The target is a metallopeptidase family protein from an Elusimicrobiota bacterium, possibly a single domain of it.

Target sequence: MDMNQFEKIIEEAFNRIPRKFKKILEKENIRLLPRESVPAAVKDKFKNSIVFGVFIGVPHNKRSIFNIQSEPTRIELYKESFVMAFTEQEEMETQIIKTVIHEIGHYFGFSEDELRNYLV

Starting nanobody, numbered sequentially along the chain: QVQLVETGGGLVQTGGSLRLSCKASGRTFSTYNMGWFRQAPGKERDFVAKISARDGSTTYADSVKGRFTISRDNASNMVYLLMNNLKPEDTAVYYCAAYKEDKDSGSPGQWDIYWGQGTQVTVSS

Nothing here is measured experimentally; all structures and binding effects are computed predictions.

Problem: Is a variant with S57R, Y99R and I113T a better binder than its parent, the starting nanobody? In CDR2, S57 grazes target T87. In CDR3, Y99 rests on target I50 and hydrogen-bonds to the M84 backbone, while I113 lies along target N48, S49 and I50.

Solution: No, it is predicted to be far poorer. No reliable pose emerges, but putting polar side chains beside the target's hydrophobic I50 is a plausible cause.

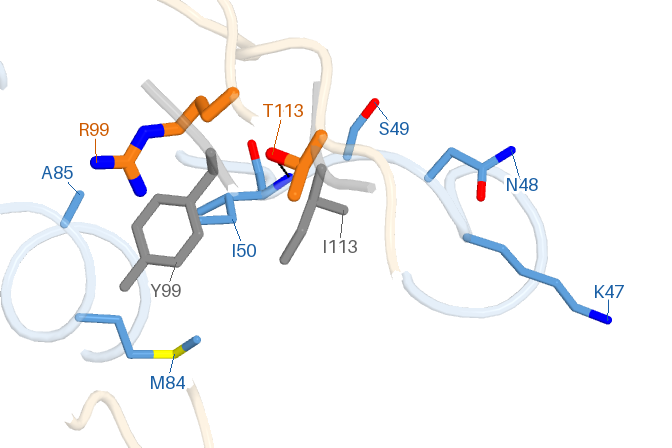
I113T and Y99R near target I50 and M84, with old side chains gray, new ones orange and target residues blue. In every panel, a dashed line is a polar contact in that particular model; the text follows the consensus of the predictions, so the two can differ.

Problem: Are Q110S and W111F, both in CDR3, bad news for binding? Q110 touches target S49. W111 pairs its backbone with target I50 and nestles against F52, A85 and F86.

Solution: Yes, predicted binding suffers badly, and the model cannot place the variant with confidence. Phenylalanine may be too small for the tryptophan's site, though Q110S could share the blame.

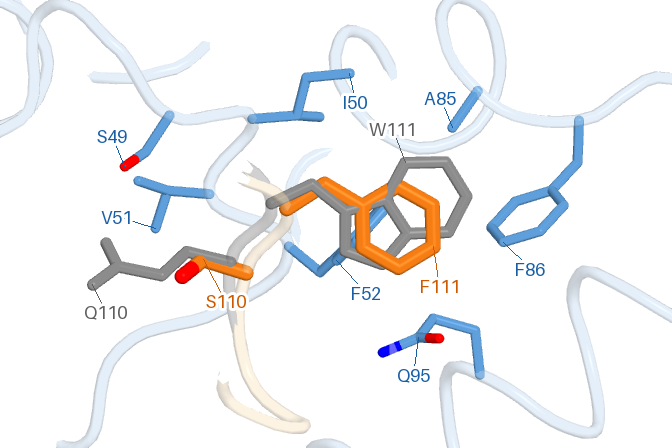
W111F and Q110S beside target S49, I50, F52 and F86.

Problem: True or false: P108Q with I113M changes binding very little. In CDR3, P108 meets target K98 and H102 and its backbone bonds to Q95; I113 covers target N48 to I50.

Solution: False; predicted binding deteriorates sharply. With no trustworthy pose, one can only suspect that these flexible side chains leave the loop less well shaped.

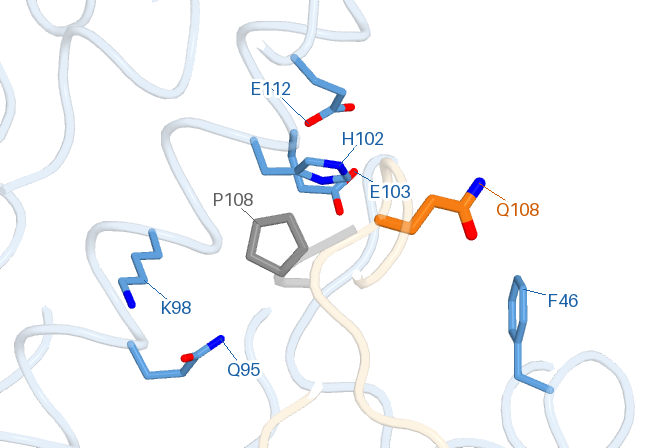
P108Q, overlaid on the parent's pose, near target Q95, K98 and H102.

Problem: Would you keep or drop Q110R with I113L? Q110 leans on target S49, and I113 adjoins N48 to I50, sharing a backbone hydrogen bond with N48.

Solution: Keep it; predicted binding improves, and this becomes the parent. R110 reaches target F46 and V51, while L113 retains the backbone bond and extends to M84. Arginine's long aliphatic stem and leucine's different branching may both cover more hydrophobic surface.

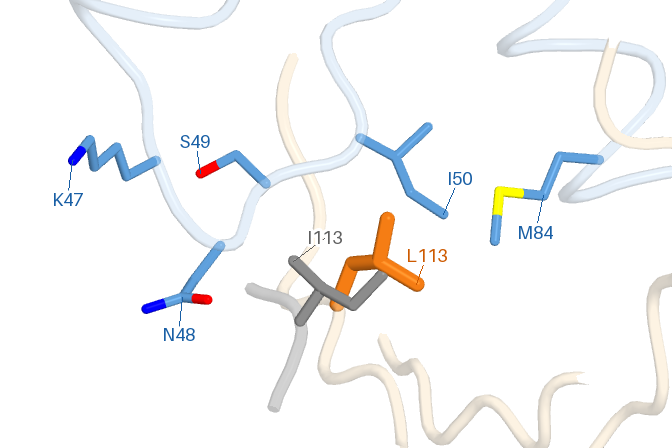
I113L beside target N48, I50 and M84.

Problem: Do the CDR3 substitutions E101F, G106I and D112A make a better binder? Contacts here are faint: E101 with target K98, G106 with H102 and E112, and D112 with N48.

Solution: No, a poorer one is predicted. F101 finds no lasting partner, I106 just brushes target S49, and A112 remains marginal to N48. The added hydrophobic bulk apparently finds little to bury against.

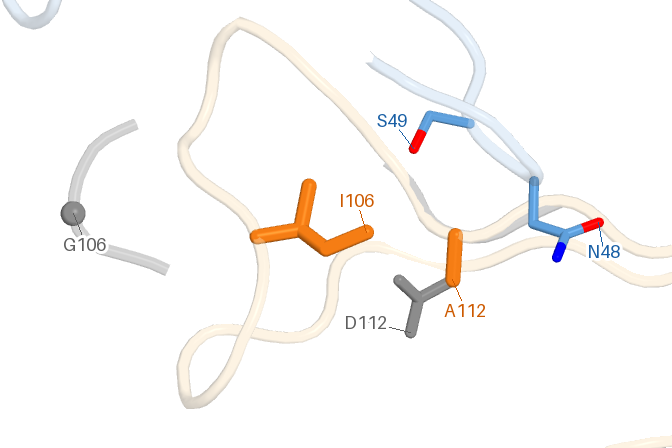
G106I and D112A near target N48 and S49, with the parent overlaid on the new pose.

Problem: Are G106N, G109P and L113I bad news? G106 skims target H102 and E112, G109 in CDR3 pairs its backbone with F52, and L113 contacts S49, I50 and M84.

Solution: No, good news: predicted binding rises, giving a new parent. P109 preserves the F52 pairing and adds contact with target G53, T99 and E103. N106 has no persistent partner, and I113 trades M84 for N48. Proline may fill space and stiffen the loop, although its effect is not isolated.

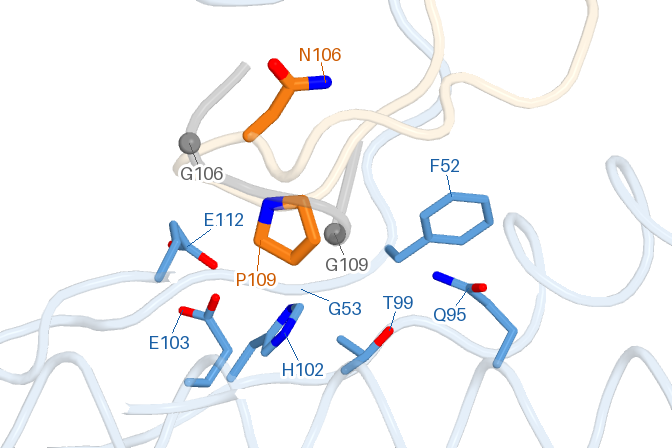
G109P and G106N near target F52, G53, T99 and E103.

Problem: True or false: Y99K, P109G and I113V together matter little. Y99 contacts target I50 and M84, P109 sits against G53, T99 and E103, and I113 spans N48 to I50.

Solution: False; modelled binding falls steeply and the pose moves. K99 has no stable contact, G109 makes only backbone bonds, and V113 packs against target I50 alone. Binder K50, in CDR2, loses its bonds to the target backbone. Reduced packing at all these positions probably adds up.

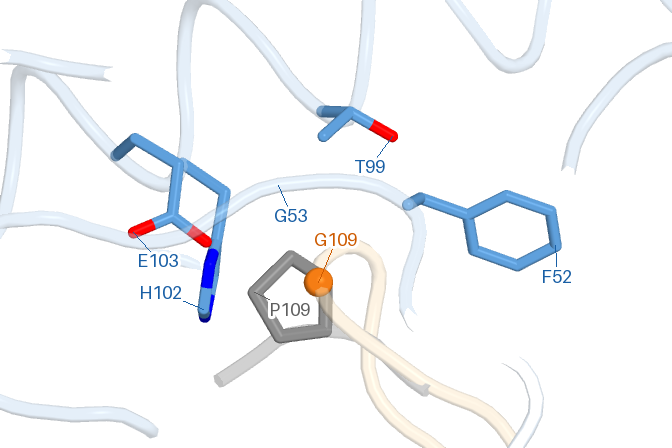
P109G beside target F52, G53, T99 and E103.

Problem: Keep or drop S107P, R110S and D112Y? In CDR3, S107 grazes target H106, R110 lies across F46, S49 and V51, and D112 brushes N48 and S49.

Solution: Drop it; predicted binding is much weaker, with no dependable pose. Serine lacks arginine's reach, and a proline at 107 might distort the loop.

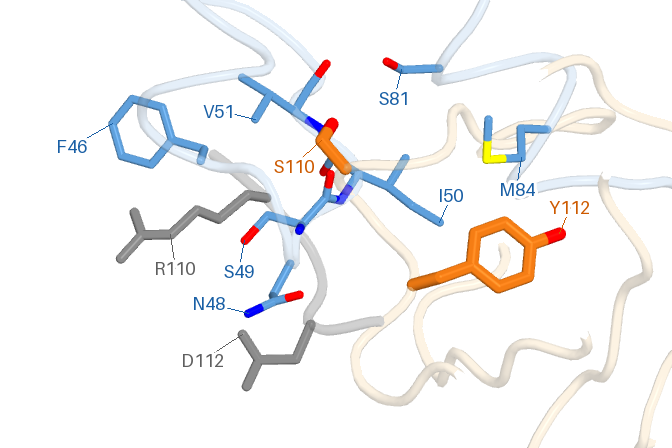
R110S and D112Y, overlaid on the parent's pose, near target F46, N48 and V51.

Problem: Is the variant with P109M and W111S better than the parent? P109 fits against target G53, T99 and E103, and W111 against F52, A85 and F86.

Solution: No, it is predicted to be far poorer, and its placement is uncertain. Serine would leave the tryptophan's hydrophobic site largely empty, while methionine gives up proline's rigidity.

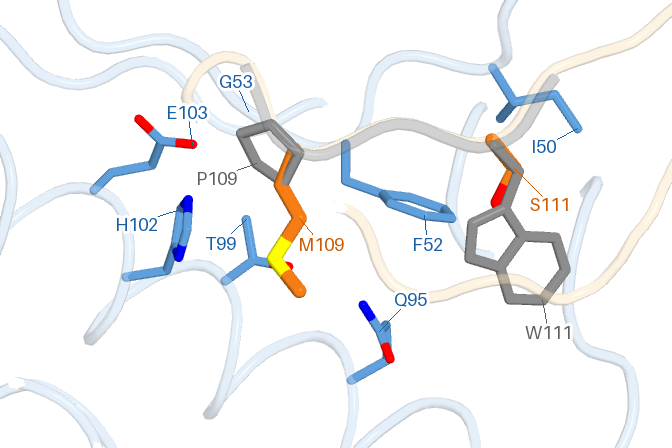
P109M and W111S near target I50, F52 and T99.

Problem: Do K103L and S107E, in CDR3, spell trouble? K103 has no regular target partner, and S107 only skims target H106.

Solution: Yes, computed binding suffers greatly. The nanobody shifts, and its K50 loses its backbone partners. L103 grazes target E112, and E107 grazes E103 and H106. Removing a positive charge and adding a negative one near these glutamates may be unfavorable, but such faint contacts explain little.

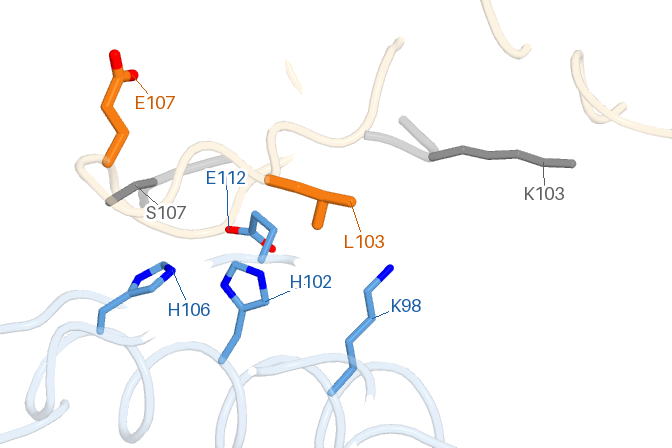
S107E and K103L near target H102, H106 and E112.

Problem: True or false: Y99W with I113L leaves binding much the same. Y99 touches target I50 and bonds to the M84 backbone; I113 runs along N48 to I50.

Solution: False; predicted binding improves, and the variant becomes the parent. W99 covers target I50 and A85 and bonds to the A85 backbone. L113 regains M84, which framework W115 now also touches. The larger ring and the leucine likely fill this hydrophobic patch more fully together.

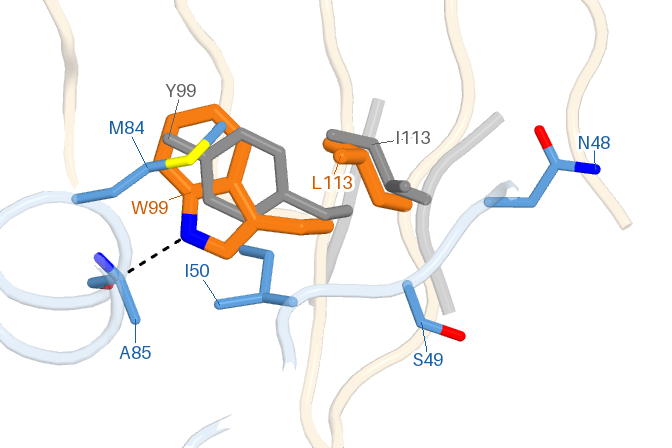
I113L and Y99W beside target I50, M84 and A85.

Problem: Would you keep S57P with D112H? S57 now hydrogen-bonds to target T87, while D112 hardly meets N48.

Solution: Drop it; predicted binding declines sharply. P57 loses contact, H112 stays peripheral, and the pose changes, breaking the salt bridge from binder R54 to target E91. Proline cannot supply serine's hydroxyl and may also bend CDR2.

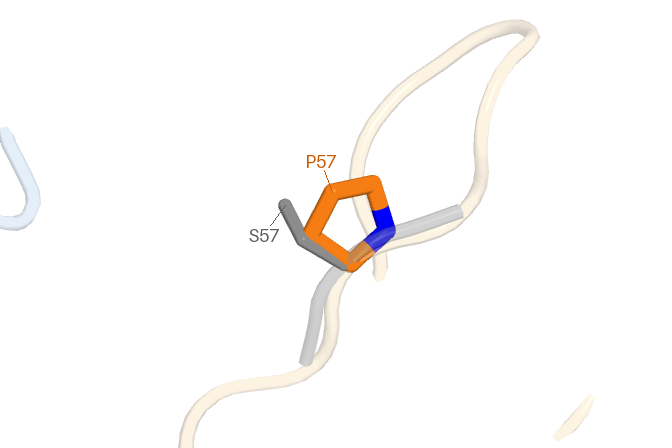
S57P, with the parent overlaid on the new pose and no target residue close enough to draw.

Problem: Do R54P and P109N give a better binder? R54, in CDR2, forms a salt bridge with target E91, and P109 rests against G53, T99 and E103.

Solution: No, predicted binding is poorer. P54 makes no sustained contact. N109 keeps target F52 and T99 and hydrogen-bonds to E103, which seemingly cannot offset the lost charge pair and proline packing.

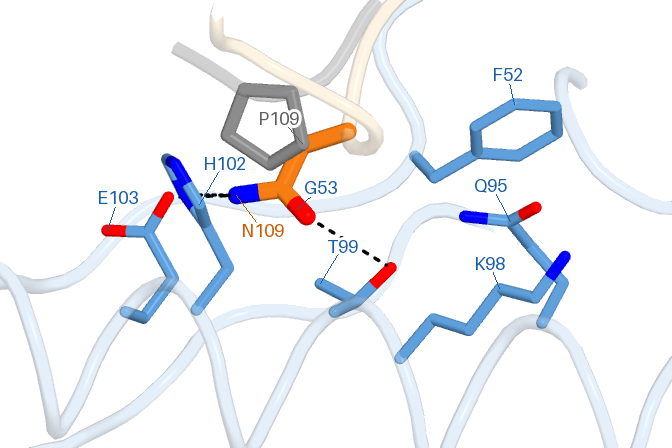
P109N near target F52, T99 and E103.

Problem: Is N106D with P108G bad news? N106 now contacts target H102 and E112, and its backbone bonds to H106. P108 sits on target F46, V51 and V54.

Solution: Yes, expected binding suffers. D106 retains only target E112, a like charge, and G108 merely brushes H102. Charge repulsion and the loss of proline's hydrophobic ring could both contribute.

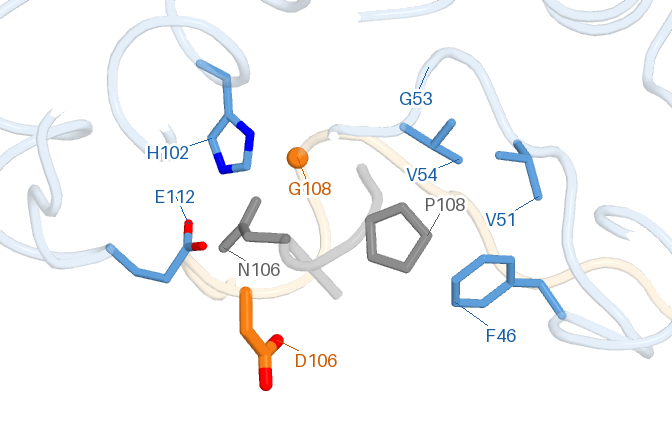
N106D and P108G near target F46, V51, V54 and E112.

Problem: True or false: N106S, R110D and W111R make little difference. N106 meets target H102, H106 and E112; R110 covers F46, S49 and V51; W111 lodges against F52, A85 and F86.

Solution: False; predicted binding deteriorates severely and the nanobody is displaced. S106 and D110 lose contact, and R111 only skims target N48 to I50. Arginine is probably a poor stand-in for an aromatic ring here, and aspartate too short and polar for position 110.

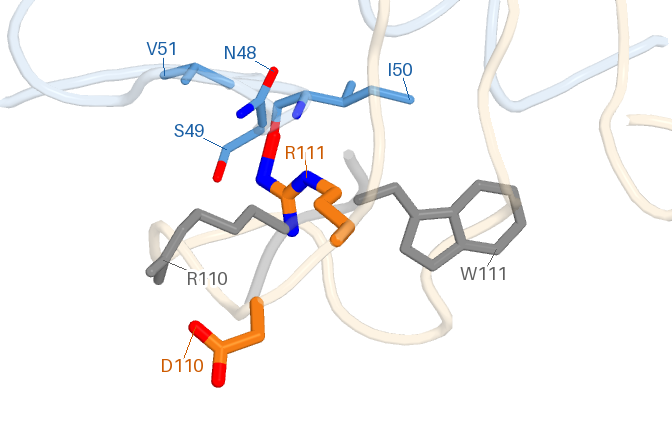
W111R and R110D near target N48 to V51, with the parent overlaid on the new pose.

Problem: Keep or drop K50I with P108M? Binder K50 hydrogen-bonds to the backbone of target V83, M84 and F86 and touches T87. P108 contacts target F46, V51 and V54.

Solution: Drop it; modelled binding is far weaker, in an altered pose. I50 of the binder touches only target V83, and M108 moves to H102. Isoleucine cannot replace lysine's amino group, which likely caps the exposed carbonyls at a target helix end.

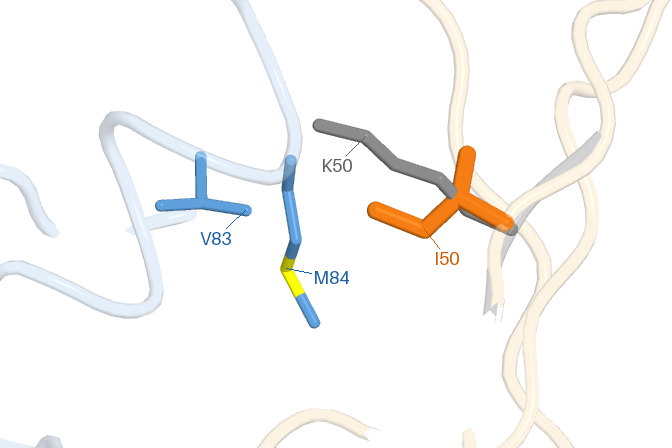
K50I near target V83 and M84, with the parent overlaid on the new pose.

The best design carries Y99W, G106N, G109P, Q110R and I113L. It is predicted to bind far better than the starting nanobody, with moderate confidence in the modelled interface.

Final sequence: QVQLVETGGGLVQTGGSLRLSCKASGRTFSTYNMGWFRQAPGKERDFVAKISARDGSTTYADSVKGRFTISRDNASNMVYLLMNNLKPEDTAVYYCAAWKEDKDSNSPPRWDLYWGQGTQVTVSS

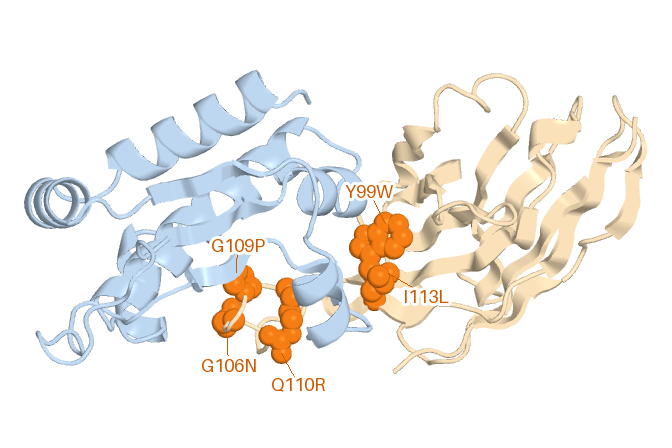
The final complex, with the target pale blue, the binder pale orange and side chains that differ from the start as orange spheres.

The predictions favor a CDR3 that pairs its backbone with target N48, I50 and F52, along a strand edge, and covers the hydrophobic surface nearby. That calls for tryptophans at binder positions 99 and 111, prolines at 108 and 109, a long arginine at 110, and leucine or isoleucine at 113. CDR2 supplies polar anchors: K50 for the target backbone around M84, R54 for E91 and S57 for T87.

The predictions disfavor shrinking or charging the hydrophobic anchors, putting prolines at 54 or 57, and adding acids at 106 or 107 near the target's glutamates. Because substitutions always come in groups here, each single-position preference remains an inference.